A binder for the isochorismatase-like domain-containing protein from Lactococcus faces a surface of mixed chemistry. Hydrophobic side chains on helices and loops lie next to amides and positively charged groups, so covering the greasy parts also means approaching polar atoms that would otherwise be in water.

The target sequence is: MMKLNKQTTLLLVIDLQPFLLKLLKKAKTYAPDQVLETNEKLITMMTNAGIPSVLVSVTQKFLPRKLRQKSTQLAVSKDLLSHSKVTTYTKYQPSAYTIPELRDFLEQQNIETTILTGVVTNNGVFKTAKDLLSAGYKVIVMEDAATARTQKLHDQSIEKLKALGATIQTSDFLIDMI

The starting design is a helical minibinder of 65 residues: MSEEMKEEIRKRLKKIFKKFGVDDEKIFSDSNLEVLDNYALEEPDDYDDFYKILEDLFKEARRKR

The two are predicted to dock like this:
């Protein structure tokens, strides 16, 4: 059984924004409200274990400022977002690894393993995982804390991530790893 | 994304942005349309959902405060 080193582990949550969750309302396994609930449980678990969480939102520079502000709001509760172990960044590209502040955070905290969650499995999650693996990080994808517009897109992305070297787990199994 | 699909998206986005008074020449560049890949829109219904949600965001943003 794999055990996580709390000192070198990060939870990375991709694009849990009300805007994106509305686009995913037809998703079934896993449904958007279920994914949000699972992620809030994961963030709570990480906070209680002293493991940092980074939550990323995506927007576009061509949007008016008020729309950018509205579109980057995160769906996670304000209580969780205010915790000292929770950090937020904004990206303008699919991969969160394009965020310089995130790369600095990973290096400064000596992160070796990233637990990756969020939306959408076949784009932001996939491209972030691919970049992290290429950069030498261990990547664990919580498949029940991610979703895509269709089951096929989700499942195909999970299989591709396995082939690239990511570990695939479910959130219930994570408690055994901490 | 096909060139025909890009042109339809430009047309729809132009209508939405003009409805809310946004000057938009850069919005319609190929690089900006490629950013829609962030939303993983595959089916025609996906784009209709996207346009509706975008209009709702504009309406919310135009309200005071």
């Amino acid at each position: 059984m794999m055990k996580l080193n709390k000192q070198t582990t990060l939870l990375l949550v991709i694009d849990l924004q009300p805007f994106l969750l509305k686009l995913l309302k037809k998703a079934k396994t896993y449904a958007p409200d279920q994914v949000l609930e699972t992620n809030e449980k994961l963030i709570t678990m990480m906070t209680n274990a002293g493991i940092p969480s980074v939550l990323v939102s995506v927007t576009q520079k061509f949007l008016p400022r008020k729309l950018r502000q509205k579109s980057t709001q995160l769906a996670v509760s304000k209580d969780l977002l205010s915790h000292s172990k929770v950090t937020t960044y904004t990206k303008y590209q699919p991969s969160a690894y394009t965020i310089p502040e995130l790369r600095d955070f990973l290096e400064q905290q000596n992160i070796e393993t990233t637990i990756l969650t969020g939306v959408v499995t076949n784009n932001g999650v996939f491209k972030t995982a691919k970049d992290l693996l290429s950069a030498g990080y261990k990547v664990i994808v919580m498949e029940d804390a991610a979703t895509a517009r269709t089951q096929k897109l989700h499942d195909q992305s999970i299989e591709k991530l396995k082939a690239l070297g990511a570990t695939i787990q479910t959130s219930d199994f994570l408690i055994d790893m901490i | 994304m096909s060139e025909e699909m890009k042109e339809e998206i430009r047309k729809r986005l132009k209508k939405i942005f003009k409805k809310f008074g946004v000057d938009d020449e850069k919005i319609f560049s190929d690089s900006n349309l490629e950013v829609l890949d962030n939303y993983a829109l595959e089916e025609p219904d996906d784009y209709d959902d996207f346009y509706k949600i975008l209009e709702d965001l504009f309406k919310e943003a135009r309200r005071k405060r």

All structures here are computer models, and every effect on binding is predicted from them rather than measured.

In the starting complex, binder residues Phe17, Ile27 and Asn32 gather around target Phe62. The binder's second helix runs past target Gln60, Pro94 and Asn123. Its third helix covers a hydrophobic patch formed by target Phe19, Leu23 and Leu67, with salt bridges from binder Asp46 to target Arg149 and from binder Glu60 to target Lys70. Mutations always refer to the binder, and each variant is made from, and compared with, the best design so far.

The first variant, N32H with L57R, is predicted to bind more weakly and is set aside. Asn32 rests on target Phe62, while Leu57 lies against target Phe19, Leu67 and Lys70. The variant cannot be placed reliably, so its contacts are unknown. A charge in the hydrophobic patch is a plausible cost, although the histidine may also contribute.

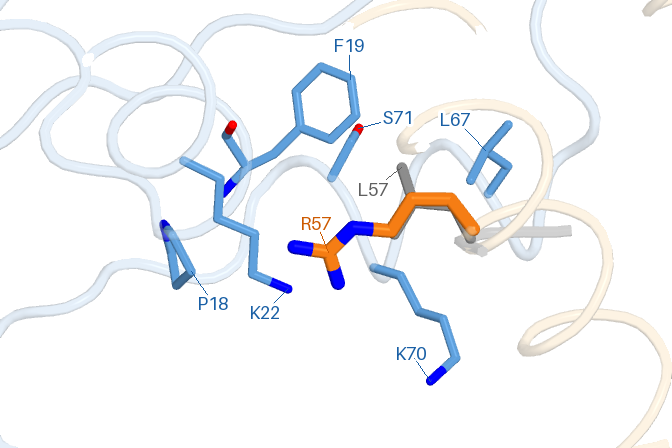
L57R is shown near target Phe19, Leu67 and Lys70, with the old side chain in gray, the new one in orange and target residues in blue. Throughout, dashed lines are the polar contacts of just the one model drawn; only those that persist from model to model count as bonds in the text.

N38W with A61V is predicted to bind more tightly. Asn38 touches target Pro94, whereas the broad indole of Trp38 also reaches target Gln60 and Gln93, and its backbone hydrogen-bonds to target Asn123. On the third helix, Val61 meets target Lys66 and Lys70, where alanine made only glancing contact. Both mutations probably bury more surface, outweighing some contacts lost elsewhere, and both are carried forward.

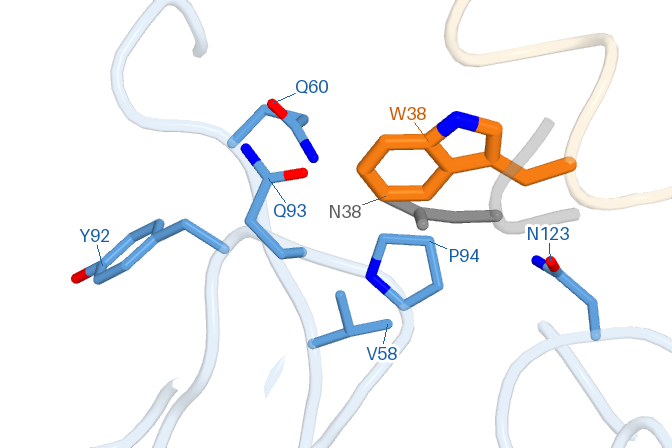
N38W is shown with target Gln60, Gln93, Pro94 and Asn123.

D45G with F50H is expected to hurt, so neither is kept. Asp45 forms a salt bridge with target Lys26, and Phe50 leans on target Leu23. No dependable model of the new interface emerges. On chemical grounds, glycine removes the charge and may loosen the third helix, while histidine is a more polar partner for leucine.

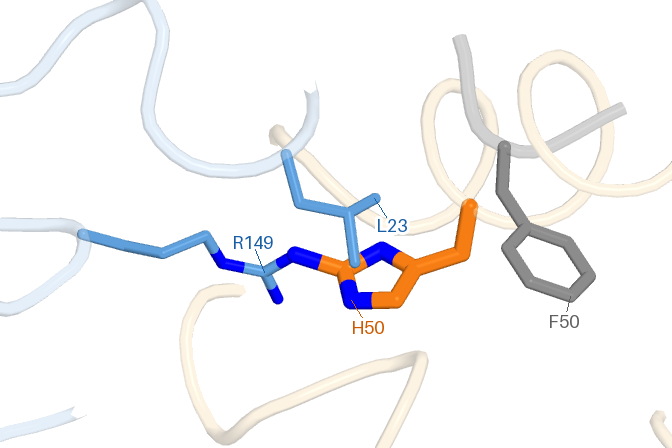
F50H is shown with target Leu23 and Arg149.

The pair V35S and A40G is predicted to stabilize the complex and joins the best design so far. Val35 simply presses against target Gln60, but the serine hydroxyl makes a hydrogen bond to it. In the following loop, Gly40 gives up alanine's backbone hydrogen bond to target Arg149, while Trp38 gains contact with target Val58 and Tyr39 with target Phe19. The smaller residues may let this segment settle more closely, though their separate effects are unknown.

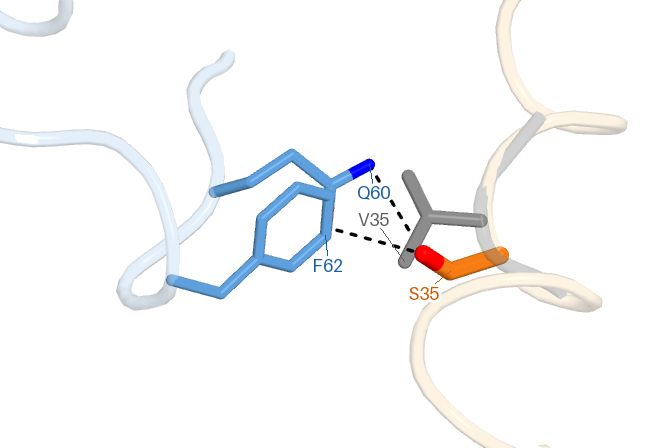
V35S is shown beside target Gln60 and Phe62.

A variant carrying N32E and S35Y is predicted to bind more weakly and is dropped. Glu32 stays against target Phe62, as asparagine did. Tyr35 lies across target Gln60 and Phe62 but lacks serine's hydrogen bond, and Trp38 loses touch with target Gln60. The added ring may be competing for space that the tryptophan already uses.

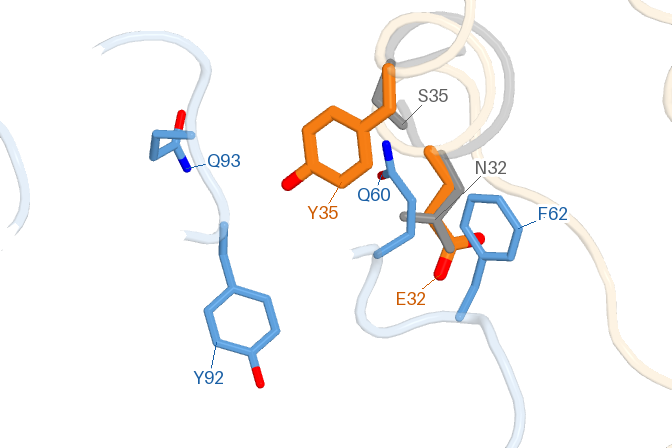
S35Y and N32E are shown with target Gln60, Phe62, Tyr92 and Gln93.

Together, D37S, W38T and I53D are predicted to destabilize the complex and are not retained. Trp38 spans target Val58, Gln60, Tyr92, Gln93 and Pro94, of which threonine reaches only Val58. Asp53 trades isoleucine's packing against target Phe19, Lys22 and Leu23 for a salt bridge to that lysine. Ser37 adds a backbone hydrogen bond to target Asn123, but the polar gains apparently do not repay the lost packing.

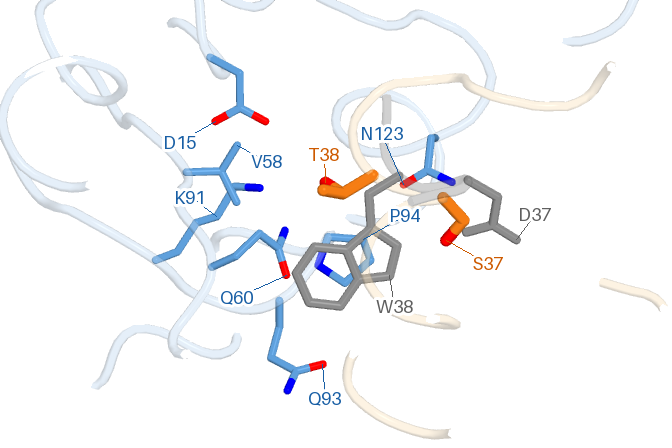
W38T and D37S are shown with target Val58, Gln60, Pro94 and Asn123.

With F17I, D46W and F58L, the binder is predicted to bind far more weakly, and all three are discarded. Before mutation, Phe17 touches target Pro64, Phe58 touches target Pro64 and Leu67, and Asp46 pairs with target Arg149. None of the replacements holds a steady contact, and the binder shifts on the target. Removing aromatic packing and a charge pair at once may leave too little to fix its position.

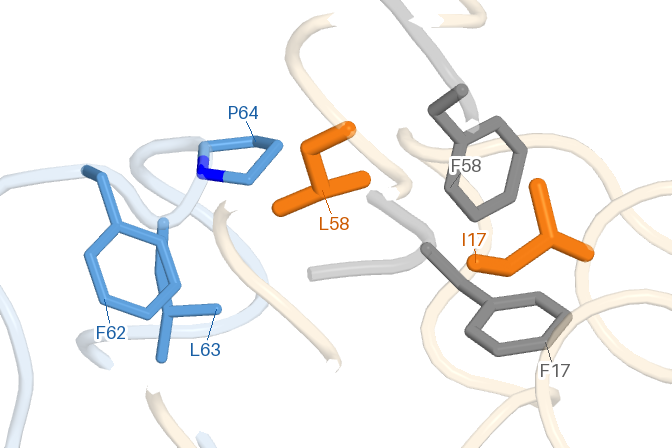
F58L and F17I are shown near target Phe62, Leu63 and Pro64, with the old binder laid onto the new pose.

V22L with W38N leaves predicted binding about the same, and the best design so far stands. Loop residue 22 only grazes target Pro64 in either form. Asn38 covers less than tryptophan, but it hydrogen-bonds to target Gln60 and the backbone of target Tyr92, and binder Asp37 gains a salt bridge to target Lys127. Here polar contacts may make up for the missing ring.

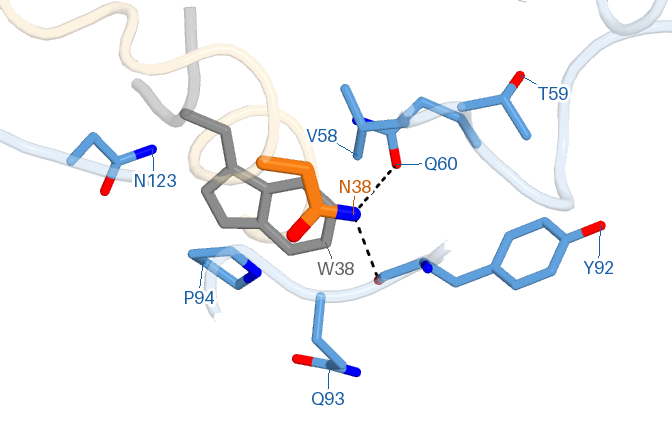
W38N is shown with target Val58, Gln60, Tyr92 and Gln93.

Pairing W38N with G40Q is expected to hurt, and the variant is left behind. Asn38 again bonds to the backbone of target Tyr92, but its packing is now limited to target Pro94. Gln40 makes new contacts with target Val120, Asn122, Asn123 and Arg149. Meanwhile, Tyr39 loses its hydrogen bond to target Gln60, and Asp49 its salt bridge to target Arg149. A residue's local gains can evidently come with losses elsewhere.

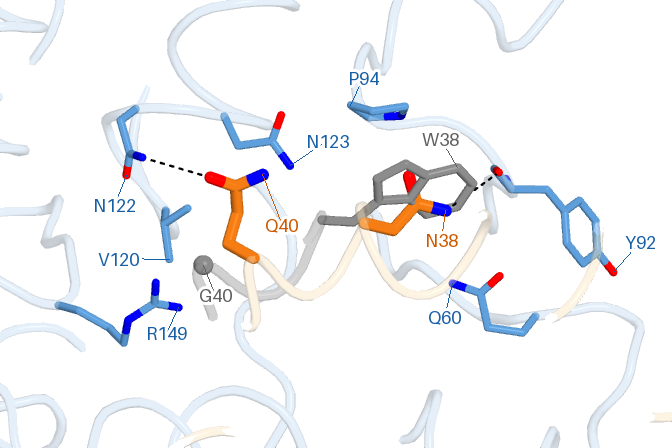
W38N and G40Q are shown with target Tyr92, Pro94, Asn122 and Arg149.

I27A with F58L makes no appreciable difference to predicted binding and is not adopted. Ala27 retains little of isoleucine's contact with target Phe62, and Leu58 withdraws from target Pro64 and Leu67. Binder Phe17 and Phe20 appear to compensate by gaining contacts along the target loop from Phe62 to Pro64. F58L is thus tolerated in this setting, which suggests that it does not alone explain the large loss seen alongside F17I and D46W.

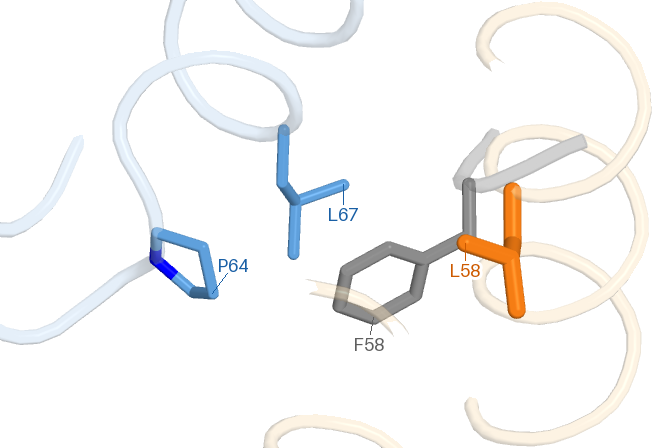
F58L is shown with target Pro64 and Leu67.

The combination of N32M and W38N is predicted to destabilize the complex greatly and is rejected. The binder sits in a different orientation, with residue 32 moving from target Phe62 to target Leu23 and Asn38 finding no lasting partner. Since W38N is tolerated beside V22L, suspicion falls on the methionine or on the pairing, perhaps because both ends of the second helix lose their footing together.

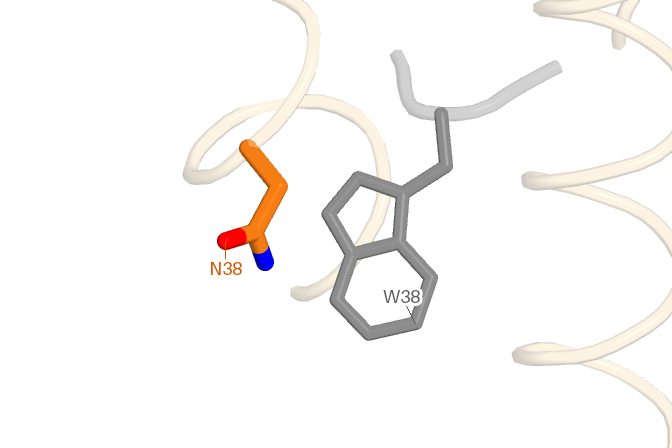
W38N is shown with the old binder laid onto the new pose and no target residue close enough to draw.

V22I, F50Y and I53A together are expected to help, and all enter the best design so far. Ile22 still only skims target Pro64. Tyr50 and Ala53 both stay on target Phe19 but give up target Leu23, and the alanine also leaves target Lys22. Packing is lost rather than gained, so the contacts do not explain the improvement.

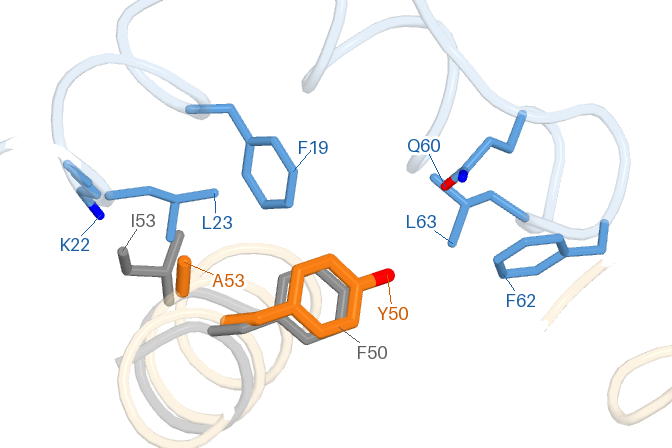
F50Y and I53A are shown with target Phe19, Lys22 and Leu23.

N32Y with D49I is predicted to bind more weakly and is not kept. Tyr32 preserves the packing against target Phe62 and adds a hydrogen bond to its backbone. Ile49 exchanges the salt bridge to target Arg149 for contact with target Leu23. In addition, Ser35 loses its hydrogen bonds to target Gln60, and binder Asp37 loses its bond to target Asn123 and approaches the like charge of target Asp15. These polar losses probably outweigh the added packing.

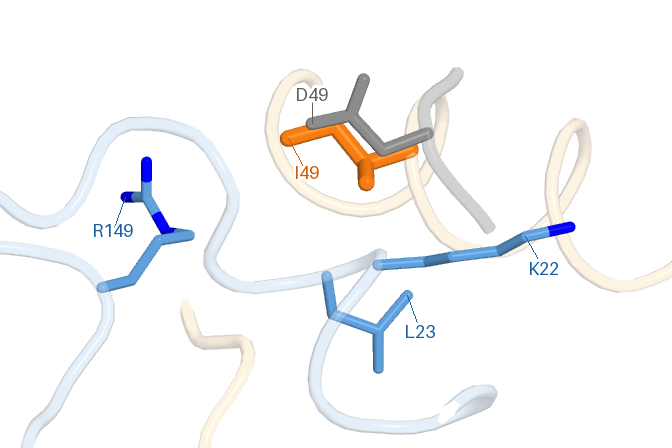
D49I is shown with target Lys22, Leu23 and Arg149.

S35V and Y50F, which restore two starting residues, are expected to hurt, so serine and tyrosine stay. Phe50 regains target Leu23, but Val35 makes no hydrogen bond to target Gln60, and Trp38 slips away from target Val58 and Tyr92. This supports a role for serine in seating the second helix, although the tyrosine hydroxyl disappears in the same step.

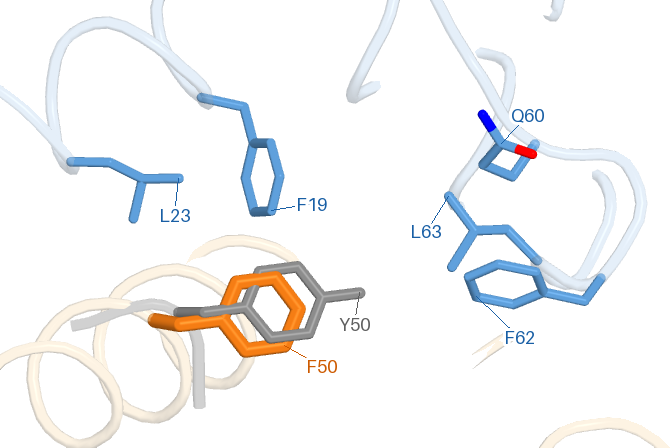
Y50F is shown with target Phe19, Leu23 and Gln60.

The variant with S31E, D37A and K59E is predicted to bind more tightly and becomes the best design so far. Positions 31 and 59 have no persistent target contact before or after. Ala37 keeps the backbone hydrogen bond to target Asn123, while Phe17 and Leu36 gain contact with target Phe62. Alanine may help by favoring a helix and removing a carboxylate from the interface, and the glutamates may attract the site's positive charges from a distance, but these effects cannot be separated.

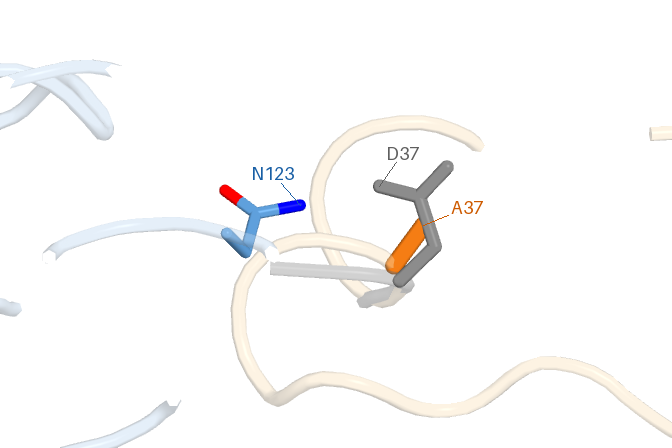
D37A is shown beside target Asn123.

Introducing F17S, L54M and D56Y is predicted to destabilize the complex severely, and none is carried forward. Met54 reaches target Phe19 and Leu63, and Tyr56 reaches target Pro18, Phe19 and Lys22, where their predecessors hardly made contact. Ser17, however, abandons the phenylalanine's hold on target Phe62 and Pro64. Loss of that ring is a likely cause, since the other variant lacking it also fares very poorly.

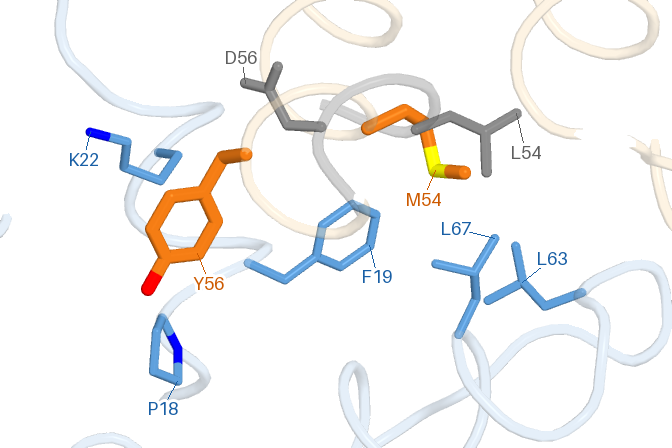
L54M and D56Y are shown with target Pro18, Phe19, Lys22 and Leu63.

S35H with E60R is predicted to bind far more weakly and is set aside. His35 keeps the hydrogen bonds to target Gln60, yet its neighbors suffer: Leu36 loses target Phe62, Trp38 loses target Val58 and Tyr39 loses target Phe19. Arg60 presses on target Lys70, which glutamate only brushed, and brings positive charge close to target Lys22. Crowding and repulsion may both contribute.

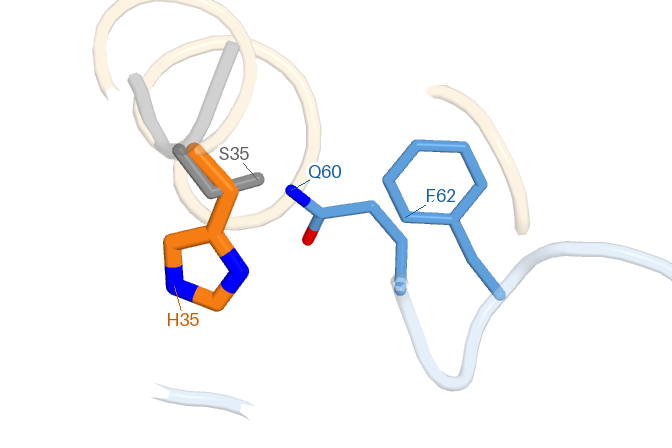
S35H is shown beside target Gln60 and Phe62.

The best design overall carries V22I, S31E, V35S, D37A, N38W, A40G, F50Y, I53A, K59E and A61V. It is predicted to bind far more tightly than the starting design, and its interface is modelled with confidence.

Its sequence is: MSEEMKEEIRKRLKKIFKKFGIDDEKIFSDENLESLAWYGLEEPDDYDDYYKALEDLFEEVRRKR

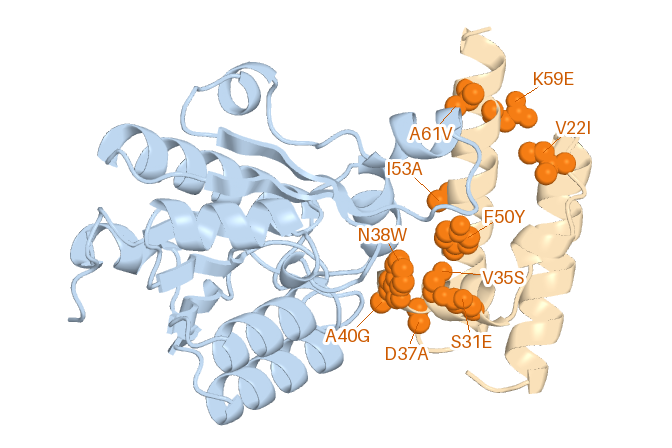
The final complex is shown with the target in pale blue, the binder in pale orange and the side chains that differ from the start as orange spheres.

Against this target, the predictions favor large aromatic side chains with small neighbors along the binder's second helix and adjoining loop. Trp38 spreads over target Val58, Gln60 and Tyr92 to Pro94, and Tyr39 links target Gln60 to the patch around target Phe19. Position 35 suits a small hydrogen-bonding residue, with serine variants outperforming those with valine, tyrosine or histidine, and alanine and glycine suffice at 37 and 40. Around target Phe62 and Pro64, the predictions favor keeping the aromatic ring of binder Phe17 and the small amide of binder Asn32.

On the third helix, the favored arrangement puts Tyr50, Ala53 and Leu57 against target Phe19, Leu57 and Val61 against target Leu67, and the acidic Asp46 and Asp49 opposite target Arg149. Because the mutations come in groups, these preferences remain inferences. The predictions argue against placing charge in the hydrophobic patch, adding positive residues near the target's lysines, and enlarging a side chain when its new contacts cost its neighbors theirs.